Mutational analysis of a minibinder against a DUF2849 domain-containing protein

The surface covered by the binder was a patch of helix, strand and loop on a DUF2849 domain-containing protein from Alphaproteobacteria. All structures were computed, and every effect on binding was judged from a prediction model's assessment of the interface, with nothing measured.

Target sequence, possibly one domain of the protein: MKILTANRLTDGEAVWFSTDHRWIESIEGSEIAADKAAEERLEAIGKAALDNNQVVDVNLIDIQLVDGEIRPLRLREQIRAAGPSNRTDLGKQARPEVSRAA

Starting 80-residue minibinder: SSDVEKVYKLVLLIFRRLERMLKEPAPKEEVEYEIDFALSAIEKMREEARKSGDPETIAEAERMEAEMKELIAEVKLKFQ

The predicted pose of the binder on its target:
């Protein structure tokens, strides 16, 4: 299963493409692609948003559902989704130090 | 135009984040993400500068790309 994510061009915030066809600041409500045709539709949406200067760093990422919640498979995407950290002045993009799980 | 300016401001934001990563501890995965973000933003900045057709804007984008790539190399060395 895959979802579409990027960084918003105007402020650099991590965003995800929602079922409401909006770029939102939460991974919750992301449109999930469960087959190849759905993946191709999300890829086309991401390319259009990139070409139209809405976002940069567009990625179609692998996820799983854990108790009905979207969880990215890759740690870097879990960190991006985690929200603010007390280690920066930038607010929403900051996060606590993440220790590596064994 | 205004798109070039928006991307330039984004590149400066990323530049400051990477500079902070040279001075403070950071998770390796966060650093790798920021590097990918930086490369994507630089690519967009170079594209928008070329579309402007303004030689001074193109030269500035080239200078910013060179500075960012030097900073990325320095960050990669620290977090190796």
């Amino acid at each position: 299963m895959k979802i579409l994510t990027a960084n918003r061009l105007t402020d650099g915030e991590a965003v995800w493409f929602s079922t409401d066809h909006r770029w939102i600041e939460s991974i919750e409500g992301s449109e999930i692609a469960a087959d190849k045709a759905a993946e191709e539709r999300l890829e086309a949406i991401g390319k259009a948003a990139l070409d139209n200067n809405q976002v940069v760093d567009v990625n179609l990422i692998d996820i799983q559902l854990v108790d009905g919640e979207i969880r990215p498979l890759r740690l870097r995407e879990q960190i991006r989704a985690a929200g603010p950290s007390n280690r920066t002045d930038l607010g929403k993009q900051a996060r606590p130090e993440v220790s590596r799980a064994a | 135009s205004s798109d070039v300016e928006k991307v330039y401001k984004l590149v400066l934001l990323i530049f400051r984040r990477l500079e902070r990563m040279l001075k403070e501890p950071a998770p390796k995965e966060e650093v790798e993400y920021e590097i990918d973000f930086a490369l994507s933003a630089i690519e967009k900045m170079r594209e928008e500068a070329r579309k402007s057709g303004d030689p001074e804007t193109i030269a500035e984008a080239e200078r910013m790309e060179a500075e960012m790539k030097e900073l990325i190399a320095e960050v990669k060395l620290k977090f190796q």

The starting design had no reliably modelled position on the target. Each variant carried one mutation in the incumbent, the best binder design up to that point.

The mutation p.Arg17Glu, in helix 1, was predicted to strengthen binding greatly and was carried forward. The binder now took up a defined position, with Glu17 resting against target Asn86. Target Arg87 lay nearby, so removing the binder's arginine may have relieved repulsion between positive charges.

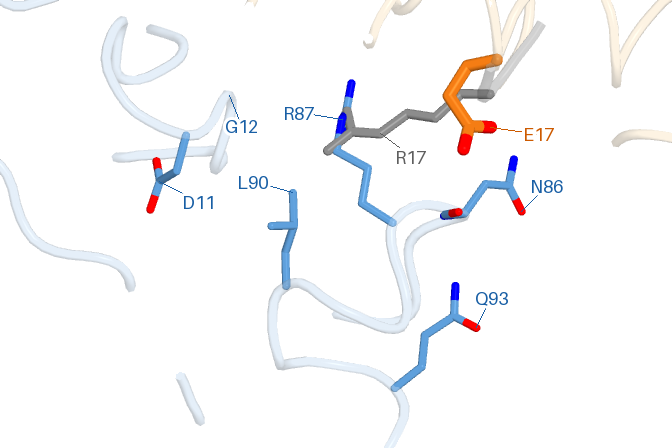
The site of p.Arg17Glu, with the old side chain gray, the new one orange and target residues, including Asn86 and Arg87, blue. Throughout, dashed lines are the polar contacts of just the one model drawn; a bond that most other predictions lack is treated as absent in the text.

With p.Tyr33Trp in helix 2, predicted binding was sharply reduced. Tyr33 had lain against target Arg80, whereas the tryptophan variant could not be placed with confidence. Aromatic rings often stack on arginine, but the larger indole may not have fitted here.

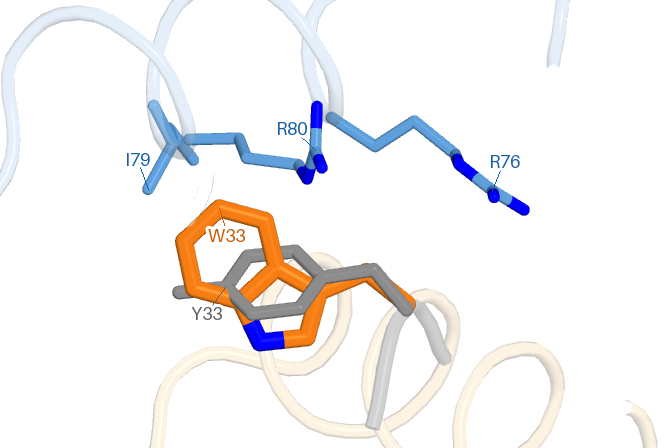
The site of p.Tyr33Trp with target Arg76, Ile79 and Arg80.

The helix 1 variant p.Leu10Lys was far inferior by the score. Leu10 had made a hydrophobic contact with target Leu9, and with lysine the complex became uncertain. A charged side chain was probably a poor substitute in this nonpolar pairing.

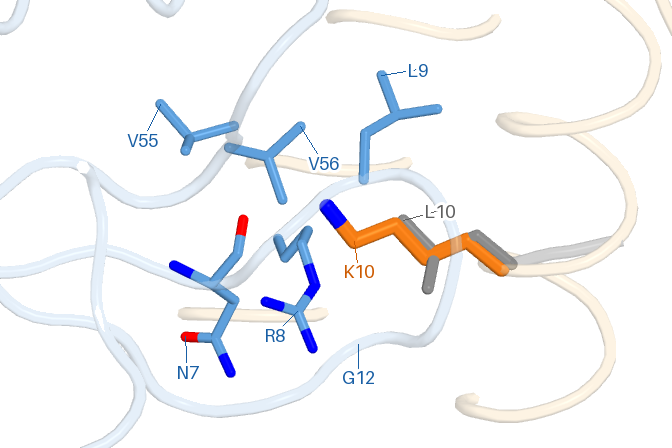
The p.Leu10Lys variant laid onto the incumbent's pose, with target Asn7, Leu9 and Val56 among the residues drawn.

In helix 2, p.Lys44His was predicted to impair binding severely. Lys44 had formed hydrogen bonds with target Asn53 and the backbone of target Leu50 while lying against target Val56. The variant had no dependable binding mode, plausibly because the shorter, stiffer histidine could not span these partners.

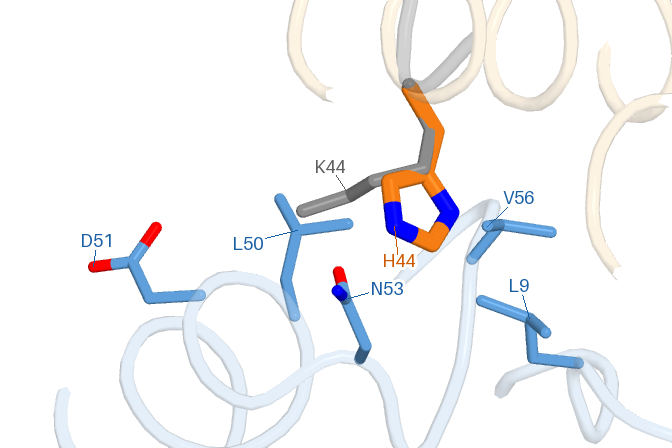
The p.Lys44His variant laid onto the incumbent's pose, near target Leu50, Asn53 and Val56.

Predicted binding was improved by p.Glu60Lys in helix 3, and this variant became the incumbent. Neither side chain touched the target consistently, but the binder shifted and its Tyr33 gained contact with target Arg76. The benefit therefore appeared to be indirect.

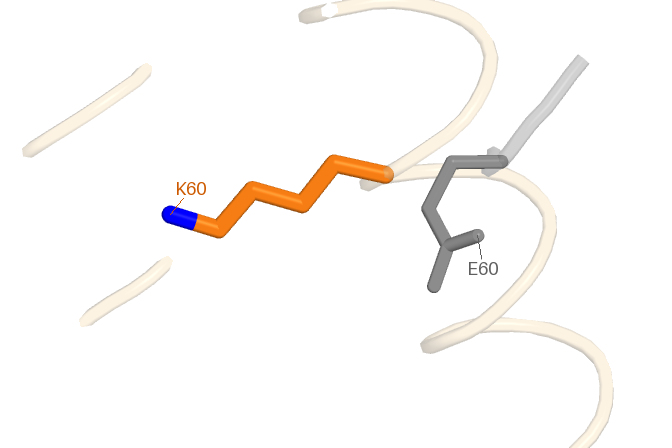
The site of p.Glu60Lys, with no target residue close enough to draw.

The mutation p.Val7Ala, in helix 1, was predicted to weaken binding greatly. Val7 had sat against target Leu9, and the alanine variant lacked a reliable placement. This incumbent may have depended on that small hydrophobic contact to hold its position.

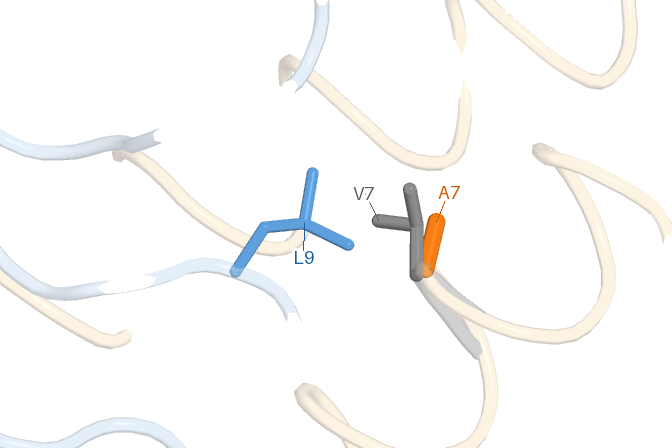
The p.Val7Ala variant laid onto the incumbent's pose, beside target Leu9.

A large reduction in predicted binding followed p.Phe37Leu in helix 2. The Phe37 ring had covered target Asn7, Gly12 and Val56, and without it no convincing complex emerged. Leucine is also hydrophobic, which suggested that the ring's broad, flat shape mattered.

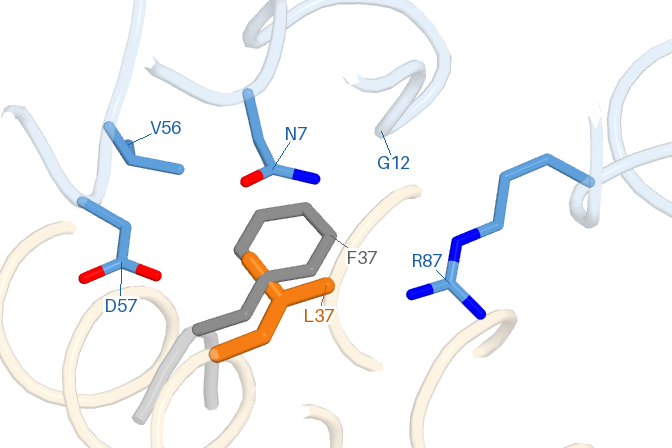
The site of p.Phe37Leu with target residues including Asn7, Gly12 and Val56.

The helix 1 variant p.Met21Leu was superior by the score and replaced the incumbent. The binder moved on the target, although neither residue made a lasting contact with it. Leucine may have altered packing within the binder, but the contacts did not establish a cause.

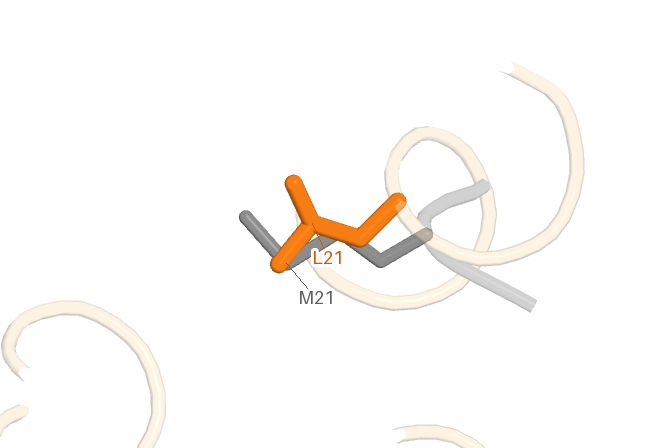
The site of p.Met21Leu, with no target residue within drawing range.

In helix 2, p.Glu30Met was predicted to weaken binding. Neither glutamate nor methionine engaged the target steadily, so direct contacts did not explain the loss.

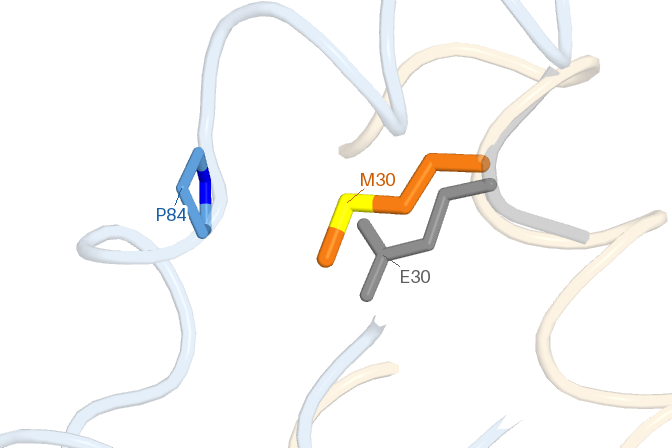
The site of p.Glu30Met with target Pro84.

In helix 3, p.Glu74Arg was predicted to improve binding and was retained. This binder position had no persistent target contact before or after. Like p.Glu60Lys, the mutation made helix 3 more positive, but why it helped remained unclear.

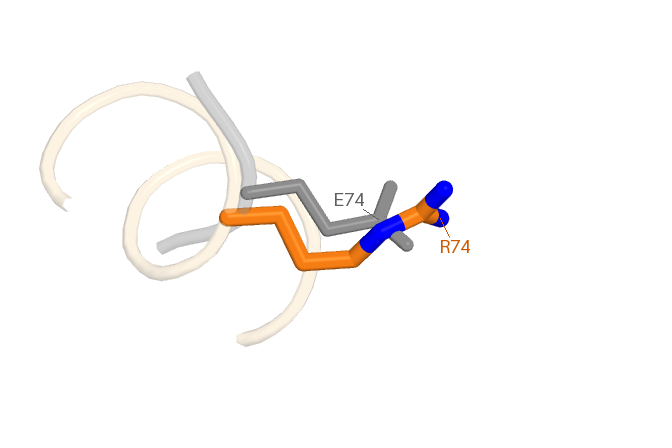
The site of p.Glu74Arg, with no target residue near enough to show.

Predicted binding was greatly reduced by p.Arg20Thr in helix 1. Arg20 had been close to the like charge of target Arg87, while threonine made no stable contact. Removing an apparent repulsion might have been expected to help, so the contacts left this result unexplained.

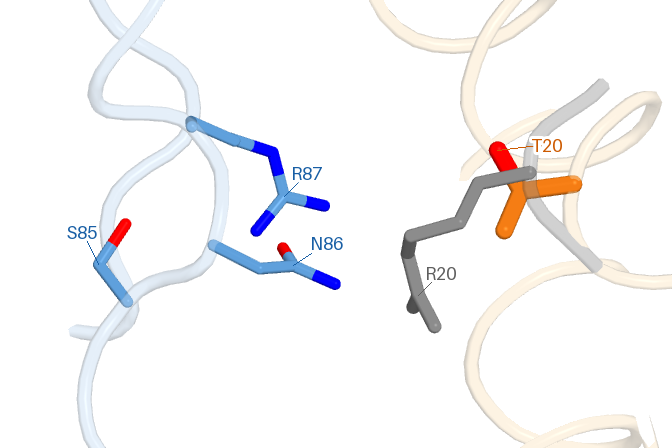
The site of p.Arg20Thr with target Ser85, Asn86 and Arg87.

With p.Glu48Gln in helix 2, predicted binding was essentially unchanged, and the incumbent stayed. Both side chains formed a hydrogen bond with target Asn53, suggesting that a neutral polar group served as well as a charged one.

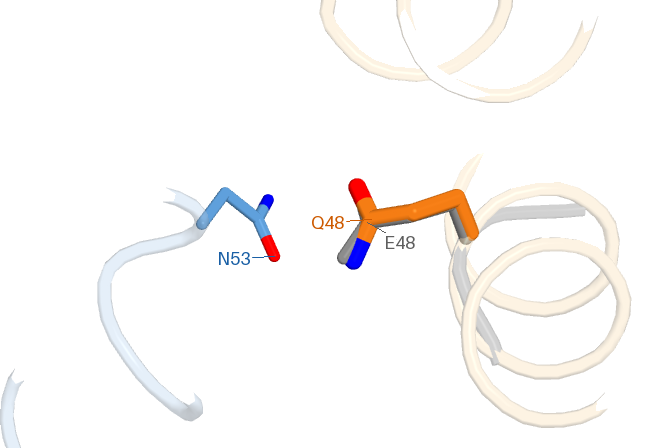
The site of p.Glu48Gln with target Asn53.

When p.Val7Ala was repeated on the incumbent that now included Leu21 and Arg74, predicted binding was about the same, and Val7 was kept. Alanine only grazed target Leu9, while binder Phe37 gained contact with target Asp57. The intervening mutations had apparently made the design less dependent on valine, showing how one substitution can fare differently in two backgrounds.

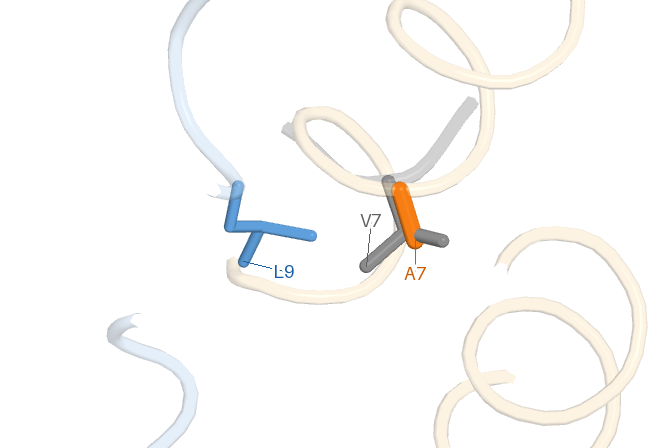
The site of the repeated p.Val7Ala with target Leu9.

At the same position, p.Val7Gln was far inferior by the score. Valine's contact with target Leu9 gave way to a complex that could not be modelled reliably. Since this incumbent had tolerated alanine, glutamine's greater length or polarity was the likelier problem.

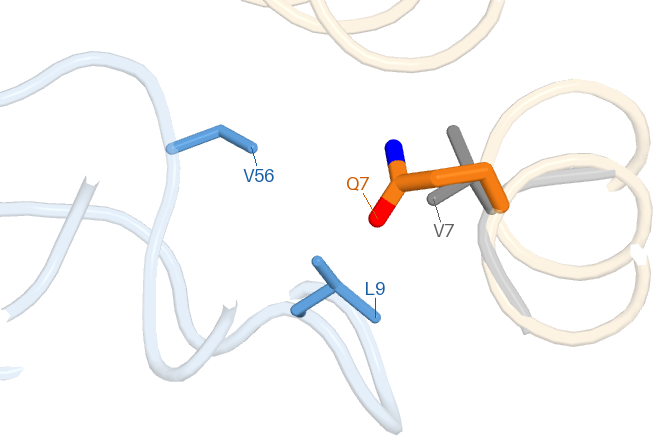
The p.Val7Gln variant laid onto the incumbent's pose, beside target Leu9 and Val56.

The helix 1 mutation p.Glu17His left predicted binding roughly unchanged and was not adopted. By this stage Glu17 formed a salt bridge with target Arg87, whereas histidine had no regular partner and the binder shifted. The bridge thus seemed dispensable, and the earlier gain at this position may have come mainly from removing arginine.

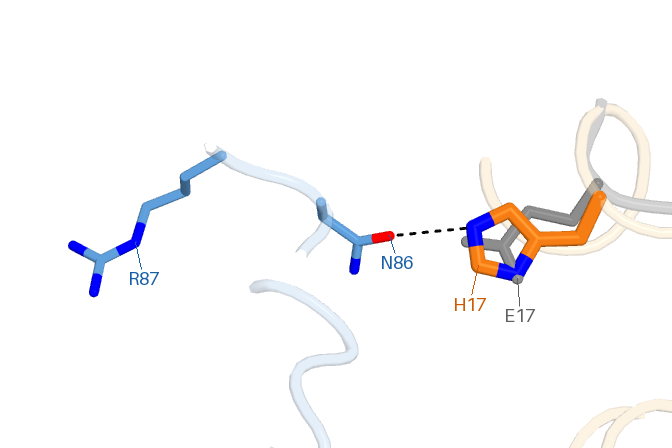
The site of p.Glu17His with target Asn86 and Arg87.

Also in helix 1, p.Leu10Ala was predicted to impair binding severely. Alanine still touched target Leu9, but the binder moved. Its Glu32 lost salt bridges with target Arg74 and Arg76, and its Tyr33 lost contact with target Arg76. Together with the lysine result, this suggested that nonpolar bulk at position 10 helped align distant parts of the interface.

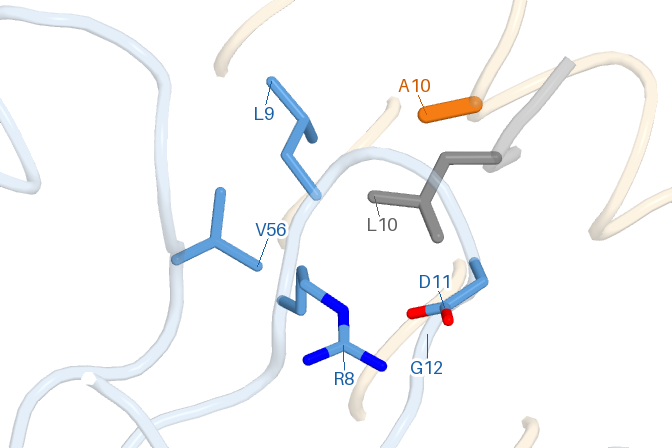
The site of p.Leu10Ala with target residues including Leu9, Gly12 and Val56.

The helix 2 variant p.Tyr33Arg was far inferior by the score. Tyrosine had rested against target Arg76 and Arg80. Arginine kept those contacts and added salt bridges with target Asp57 and Glu77, but brought its positive charge close to both arginines. The binder shifted, and although its Phe37 reached target Asp57, its Glu29 left target Ile79 and its Glu32 lost the bridge to target Arg74. Repulsion and displacement probably outweighed the new interactions.

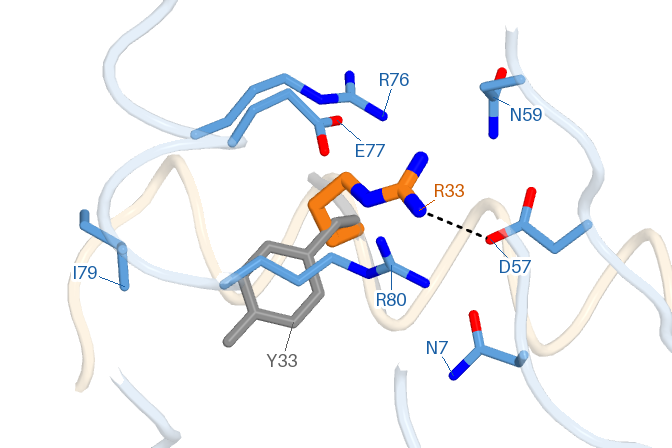
The site of p.Tyr33Arg with target residues including Asp57, Arg76, Glu77 and Arg80.

The best design overall combined p.Arg17Glu, p.Met21Leu, p.Glu60Lys and p.Glu74Arg. It was far superior to the starting design by the score, and its interface was modelled with confidence.

Final sequence: SSDVEKVYKLVLLIFRELERLLKEPAPKEEVEYEIDFALSAIEKMREEARKSGDPETIAKAERMEAEMKELIARVKLKFQ

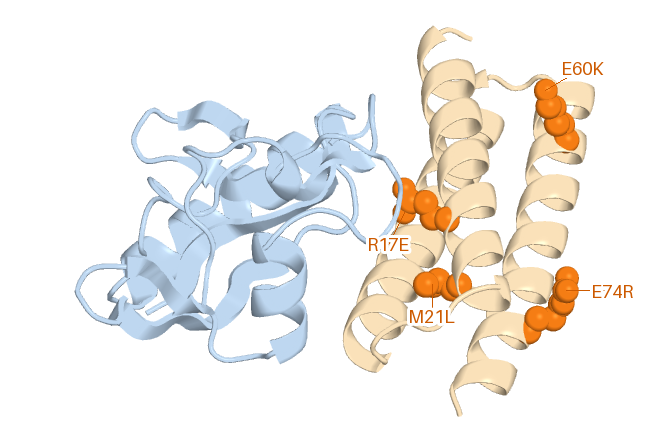
The whole final complex, with the target pale blue, the binder pale orange and side chains that differ from the start as orange spheres.

Overall, the predictions favored an interface carried by binder helices 1 and 2. Target Leu9 was best met by a bulky nonpolar side chain at position 10 and a small nonpolar one at position 7, where valine was safer than alanine. Binder Phe37 supplied a flat ring over target Asn7, Gly12 and Val56, and binder Lys44 a long hydrogen-bond donor reaching target Leu50 and Asn53. Either glutamate or glutamine served at position 48.

Around the target's arginines, the favored design placed Tyr33 against Arg76 and Arg80 and formed salt bridges through Glu32, Glu34 and Asp36, although these acids were never varied. Glutamate or histidine suited binder position 17. The predictions also favored Arg20, Leu21, Glu30, Lys60 and Arg74 in the binder, for reasons their contacts did not reveal. They argued against arginine at position 17 or 33, tryptophan at 33, glutamine at 7, lysine or alanine at 10, leucine at 37 and histidine at 44.